# Recognition of an ASCH domain by a nanobody

The nanobody covered a surface of helices, short strands and loops on its target, an ASCH domain-containing protein from a viral metagenome. Aromatic and aliphatic side chains lay there among acidic and basic ones. All structures and binding outcomes described here were predicted from modeled complexes, not measured.

Target sequence: MSIYEKNLSEPWFSLMHCGIKKVEGRLNKGDFANMNIGDFIIFTNNELGFERKLKIRIKHISYYDNFEIYLEKETLDRCLPTLYNIEDGLKVYYKFYSKSDELEYKIKAFTFAV

Starting binder: QVQLQESGGGLVMTGGSLRLSCAVSGRIGDSFIMAWFRQAPGKEREFVSGMLLFGGTIYSADSVKDRFTISRDKTKNTVYLQMNSLKPEDTAVYYCAALLPAFDTNPYNPKQYDYWGQGTQVTVSS

The two are predicted to dock like this:
């Protein structure tokens, strides 16, 4: 059982904290590739002028070939609540991930408690 | 598609006030950050003020934080910049911009913004 630390910007941090955001999707590389069911992620956010931490236990893991399939299967409401189209959802990921890395590593999706 | 259109610029005396408006065409979710940038001749665009629409978190440049206030009218789909105590150094083209946040977002960085308005000129005379 391992503990991982990651940053998460608003509004995704608060939406996850409130239980509205239920799924986190990342490239299946680095630390994420090593994460298993039962491991913990501690998300950190400092945008409100003080440090906030959210400890989440991984309940389920799914794999997808790309972010479009991931958002379709897990649904936009669970992954990126408040967005209303897949195209904006894809912009969230492609600001930081390349299409070539997406093809090479693919998507690992982490589901948290209901 | 999101489109942004600024209005409310003009000529004003030192010490005066102006309110800029940014009309948003299309649907912007509460996940966006809306911001104002400005650009004086020969200078880079600089951040002025911004707001995370979800929860209303405010970001402000130190040079304006006591004089400029960003706000939103959700029913009119419009973001405002109230500018008080204007100085000649506030003279610039003011731009409205929208940013869709991701994992590590820097709302002060103009390169991270996805949509931009055309700009409105503000001139502050002595």
């Amino acid at each position: 059982m391992s503990i991982y630390e990651k940053n998460l910007s608003e509004p995704w941090f608060s939406l996850m904290h409130c239980g509205i955001k239920k799924v986190e999707g990342r490239l299946n590389k680095g630390d994420f590739a090593n994460m298993n069911i039962g491991d913990f992620i501690i998300f950190t956010n400092n945008e409100l002028g003080f440090e906030r931490k959210l400890k989440i236990r991984i309940k389920h893991i799914s794999y997808y070939d790309n972010f479009e399939i991931y958002l379709e299967k897990e649904t936009l409401d669970r992954c990126l609540p408040t967005l209303y189209n897949i195209e904006d959802g894809l912009k969230v990921y492609y600001k930081f991930y390349s299409k070539s890395d997406e093809l090479e590593y693919k998507i690992k999706a982490f589901t948290f408690a209901v | 598609q999101v489109q942004l259109q600024e209005s409310g610029g003009g000529l004003v005396m030192t010490g005066g006030s102006l309110r800029l408006s940014c009309a948003v065409s299309g649907r912007i979710g509460d996940s966006f950050i809306m911001a104002w940038f400005r650009q004086a001749p020969g200078k880079e665009r600089e951040f002025v003020s911004g707001m995370l629409l979800f929860g209303g978190t405010i970001y402000s440049a130190d040079s304006v934080k006591d004089r400029f206030t960003i706000s939103r009218d959700k029913t009119k789909n419009t973001v405002y910049l109230q500018m008080n105590s204007l100085k000649p150094e506030d003279t610039a083209v003011y731009y409205c911009a929208a940013l869709l946040p991701a994992f590590d977002t820097n709302p002060y960085n103009p390169k991270q913004y996805d949509y931009w308005g055309q700009g409105t000129q503000v001139t502050v005379s002595s």

Numbering runs sequentially along each chain, not by an antibody scheme. The binder's CDR1 met target W12, T82 and Y84, while CDR2 lay against the E10 to L15 stretch and L48. CDR3 reached target S9, R26 and the largely helical segment from D88 to Y97. Each mutant was made from and compared with the reference, the best design so far.

## 1. F54->I

In CDR2, F54 rested against target P11, S14 and L15. F54->I had a roughly neutral influence on predicted binding and was not kept. Isoleucine only grazed target P11, L15 and T82, suggesting that the ring was dispensable.

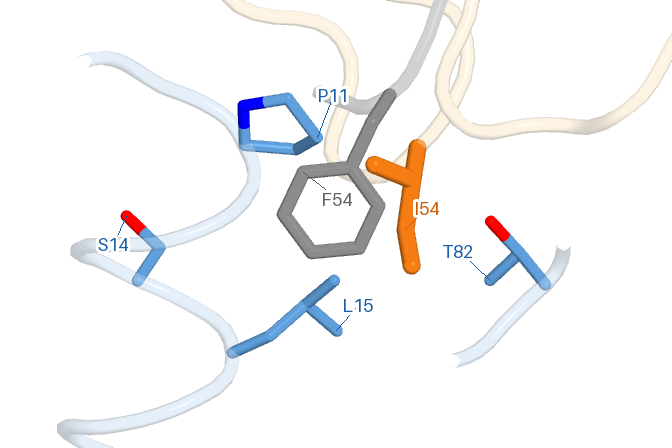
F54->I, with the old side chain gray, the new one orange, and target P11, S14, L15 and T82 blue. Only one of the repeated predictions is pictured each time, with dashes for its possible hydrogen bonds; the text follows the consensus of the predictions, so the two can differ.

## 2. G29->P + S31->T + L100->K + D114->N

In CDR1, G29 brushed target T82 and Y84, and S31 touched W12 and hydrogen-bonded to T82. In CDR3, L100 lay against target L83, D88 and V92, and D114 formed a salt bridge with K95. Upon these mutations, the complex was predicted to form far less readily, and the reference stood. No reliable binding geometry emerged, and no single mutation could be blamed.

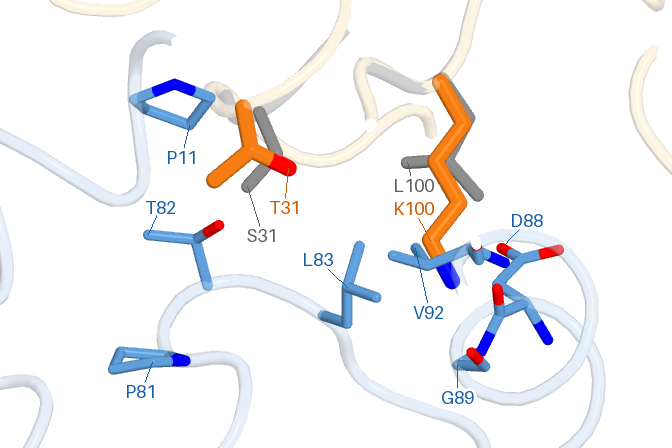
L100->K and S31->T overlaid on the reference pose, near target T82, L83, D88 and V92.

## 3. L52->A + Y59->K + L100->I + F103->Y

In CDR2, L52 touched target E10 and Y59 skimmed E47. In CDR3, L100 met target L83, D88 and V92, while F103 nestled among R26, Y93, F96 and Y97. Predicted binding by this mutant trailed that of the reference. Its placement was uncertain, so contacts could not explain the loss.

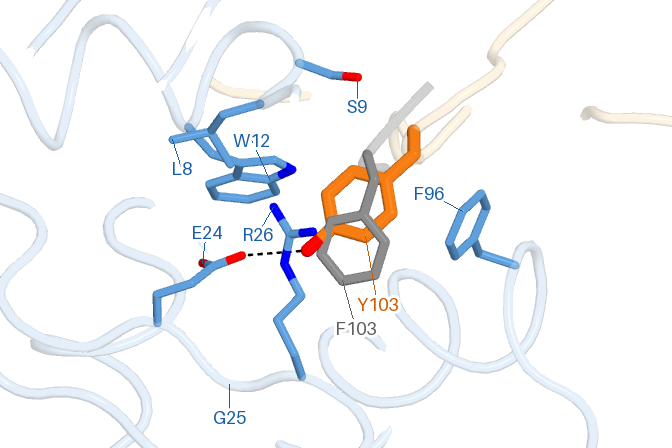
F103->Y with target S9, W12, E24, R26 and F96.

## 4. Y59->F + L100->E + D104->I + T105->W

Y59 lay lightly on target E47, and L100 against L83, D88 and V92. Further along CDR3, D104 grazed target N7, S9 and F96, and the T105 backbone hydrogen-bonded to target S9. With these mutations, the modeled hold on the target loosened greatly, and no dependable pose remained. Glutamate beside target D88 may have been repelled, although that change was not isolated.

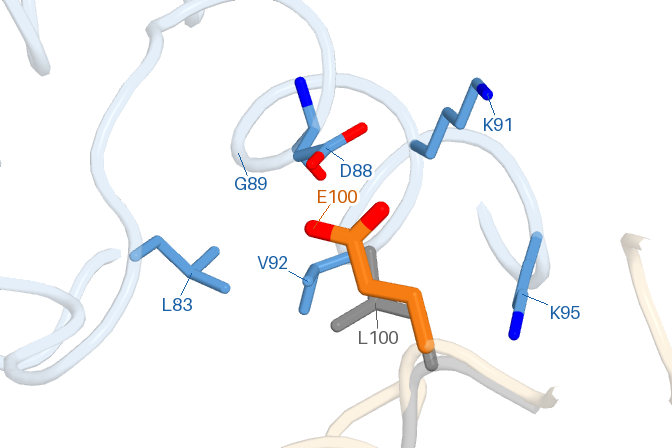
L100->E overlaid on the reference pose, near target L83, D88, V92 and K95.

## 5. S31->V

S31 sat against target W12 and hydrogen-bonded to T82. Introducing S31->V brought a steep decline in predicted binding. The binder could not be placed with confidence, perhaps because valine lacks the hydroxyl and adds a branch in a confined space.

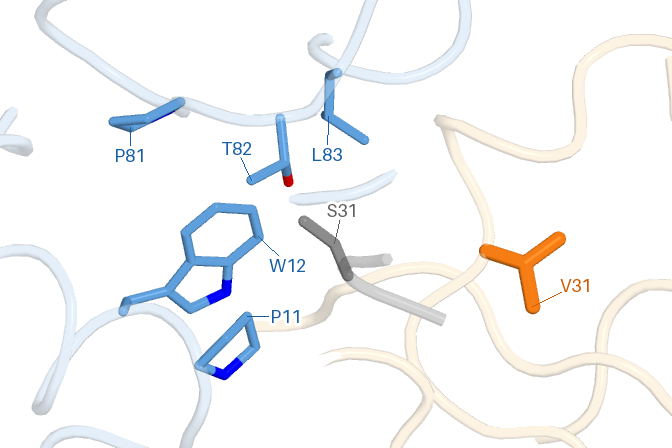
S31->V overlaid on the reference pose, near target W12 and T82.

## 6. T57->I

In CDR2, T57 leaned on target L48. T57->I favored binding in the model, and this mutant became the reference. Isoleucine kept that contact and also reached target E10, its larger nonpolar surface probably suiting the leucine and the glutamate's carbon stem.

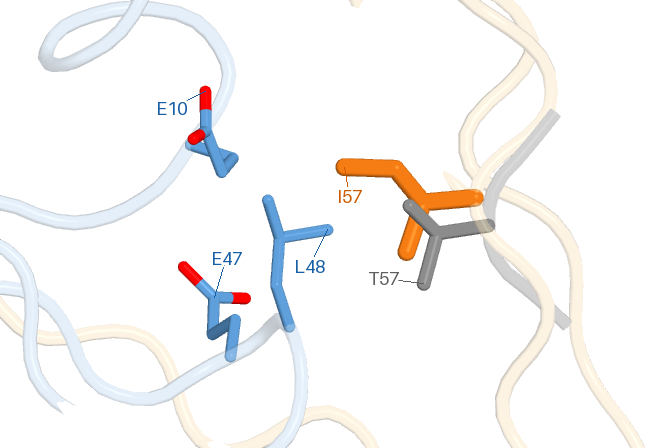
T57->I with target E10, E47 and L48.

## 7. R27->Y + G29->W + L100->K + F103->I

In CDR1, R27 lay against target Y84, which G29 brushed. L100 touched target D88 and V92, and F103 occupied the aromatic pocket beside target R26. Upon these mutations, the complex was predicted to form much less readily. No trustworthy arrangement emerged to separate their effects, and all were dropped.

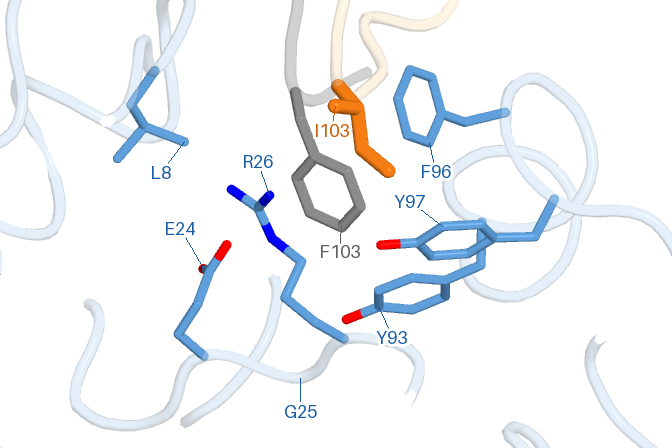
F103->I overlaid on the reference pose, near target R26, Y93, F96 and Y97.

## 8. L100->K

L100 covered target D88 and V92, its backbone hydrogen-bonding to K95. Computed binding by the L100->K mutant fell far behind that of the reference, with no well-defined pose. Lysine alone was thus enough for a large loss. Despite the nearby aspartate, the site appeared to need nonpolar packing.

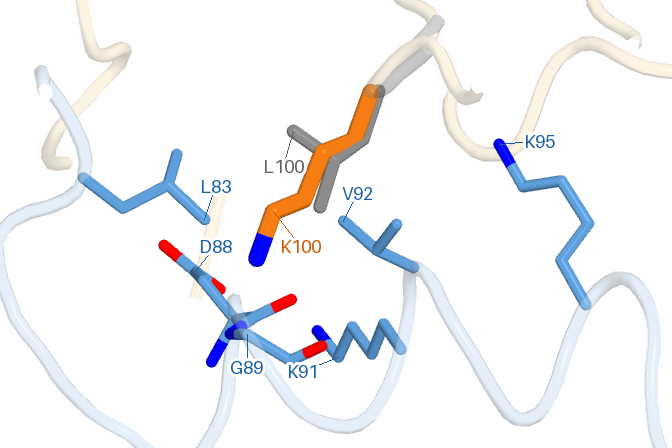
L100->K overlaid on the reference pose, near target D88, K91, V92 and K95.

## 9. Y59->E

In the reference, Y59 now rested on target E47 and hydrogen-bonded to it. With Y59->E, the predicted hold loosened sharply. Glutamate found no lasting partner, probably because like charges repelled, and binder I57 lost target E10. New contacts by binder F54, P101 and A102 did not compensate.

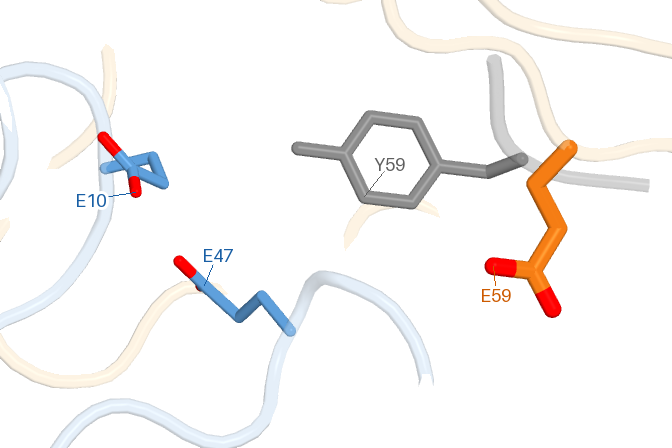
Y59->E with target E10 and E47.

## 10. F103->L

F103 set its ring against target R26, Y93, F96 and Y97, while its backbone hydrogen-bonded to S9. Introducing F103->L gave a decline in predicted binding, and the reference stood. Leucine kept the backbone bonds but lost target Y93 and Y97, apparently filling the pocket less well in this setting.

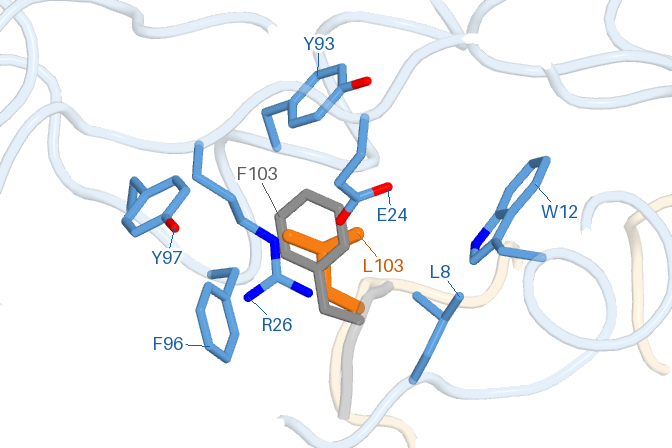
F103->L with target R26, Y93, F96 and Y97.

## 11. G29->S + F54->L + A102->G + F103->L

G29 grazed target Y84, and F54 touched target P11 and L15. A102 skimmed target S9, W12, V92 and K95, and F103 filled the aromatic pocket. Together the mutations favored predicted binding, and all were carried into the new reference.

S29 settled against target Y84, L54 met target L15 and T82, and the G102 backbone hydrogen-bonded to target W12. L103 reached target Y93 as well as R26 and F96. Binder D104 gained a hydrogen bond to target N7, while binder Y115 lost its bond to target K91. Glycine may have let the loop seat leucine better, but the gain could be credited only to the combination.

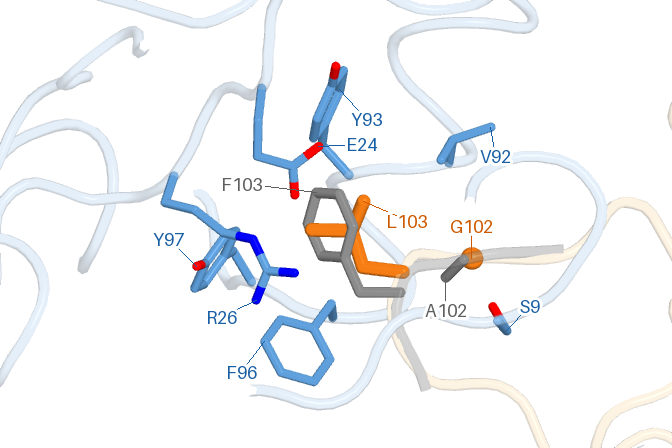
F103->L and A102->G with target S9, R26, Y93 and F96.

## 12. Y59->W

Y59 hydrogen-bonded to target E47 and lay across E47 and L48. Upon Y59->W, the modeled complex formed less readily. Tryptophan bonded to the target's E47 backbone but lost L48, while binder Y108 lost its bond to that backbone and binder D104 released target N7. The larger ring probably disturbed the surrounding network.

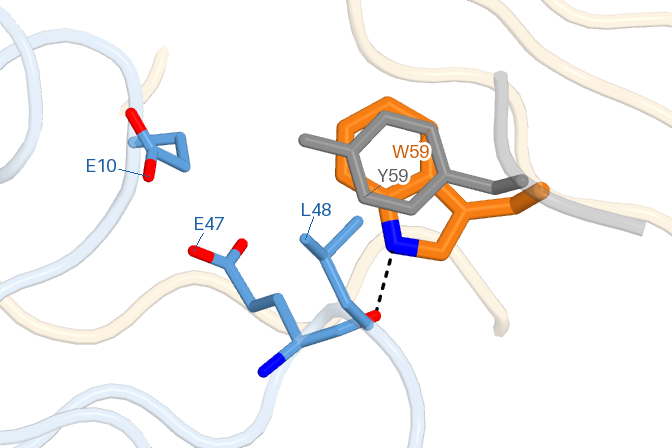
Y59->W with target E10, E47 and L48.

## 13. S31->Y

S31 still touched target W12 and hydrogen-bonded to T82. Predicted binding by the S31->Y mutant lagged far behind that of the reference, and no credible pose was found. Since tyrosine and valine both fared badly, small size seemed important here, and a hydroxyl alone insufficient.

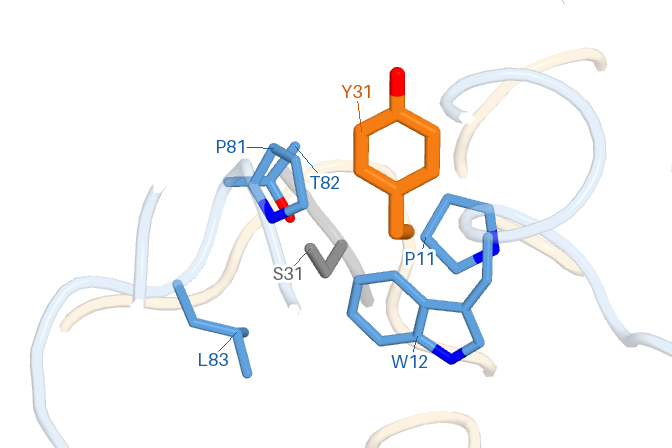
S31->Y with target P11, W12, P81, T82 and L83.

## 14. L99->Y

In CDR3, L99 made only glancing contact with target K95. With L99->Y, the predicted hold was essentially unchanged, so leucine stayed. Tyrosine remained just as peripheral, and contacts gained elsewhere brought no clear benefit.

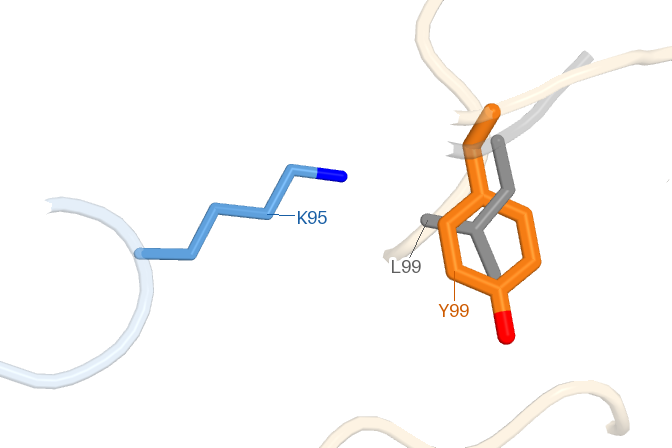
L99->Y with target K95.

## 15. D114->A

D114 formed the salt bridge with target K95. Introducing D114->A produced a large decline in computed binding. Alanine made no persistent contact, binder Y59 lost target L48, and binder D104 lost target N7. The charge pair probably helped to position the wider interface.

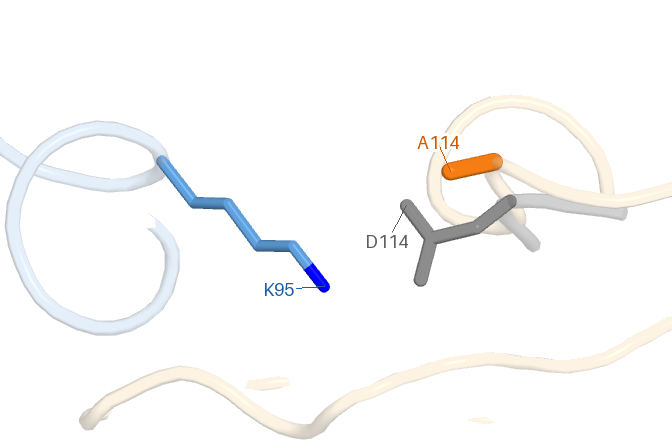
D114->A with target K95.

## 16. Q112->E

In CDR3, Q112 had no stable contact with the target. Q112->E favored predicted binding and was kept. Glutamate only brushed target K95, so direct contacts explained little, although attraction to the lysine was plausible.

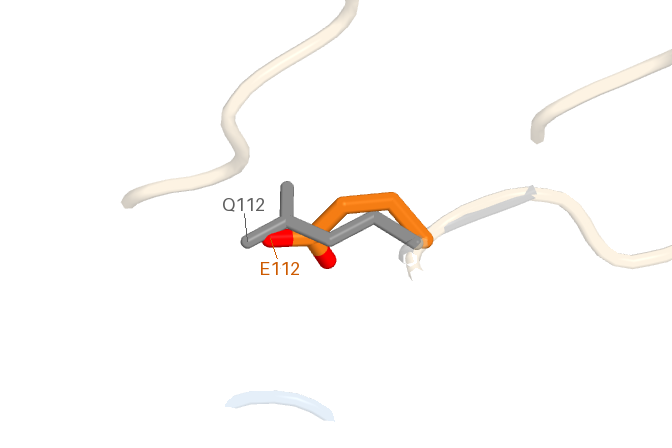
Q112->E, with no target residue close enough to be drawn.

## What the target wanted from a binder

The best design carried G29->S + F54->L + T57->I + A102->G + F103->L + Q112->E. It was predicted to bind far better than the starting binder, with a confidently modeled interface.

Final binder: QVQLQESGGGLVMTGGSLRLSCAVSGRISDSFIMAWFRQAPGKEREFVSGMLLLGGIIYSADSVKDRFTISRDKTKNTVYLQMNSLKPEDTAVYYCAALLPGLDTNPYNPKEYDYWGQGTQVTVSS

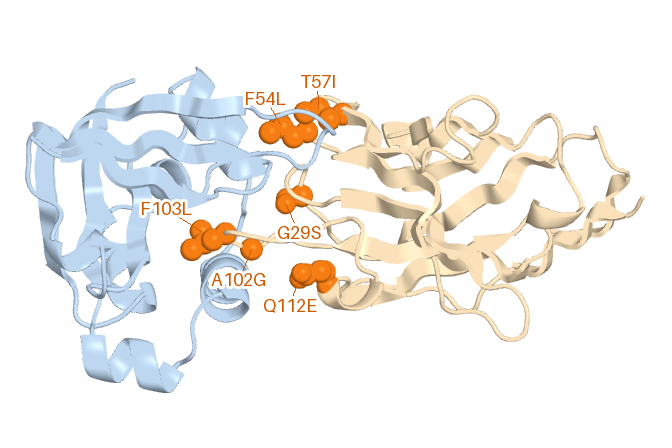
The final complex, with the target pale blue, the binder pale orange, and side chains that differ from the start as orange spheres.

The predictions favored a CDR3 whose backbone hydrogen-bonded to target S9 and W12, with nonpolar L100 against target V92 and a hydrophobic residue at binder position 103 in the aromatic pocket. Phenylalanine beat leucine there in isolation, and leucine was retained only in a combination that included G102. Acidic residues were favored near target K95: D114 for the salt bridge and, more loosely, E112.

Elsewhere on the binder, the predictions favored small, polar S31 beside target W12 and T82, nonpolar I57 on target L48, and Y59 hydrogen-bonded to target E47. Binder positions 54 and 99 tolerated the hydrophobic replacements tried. The changes to avoid, by these predictions, were added bulk at 31, glutamate or tryptophan at 59, lysine and probably any charge at 100, and loss of the acid at 114.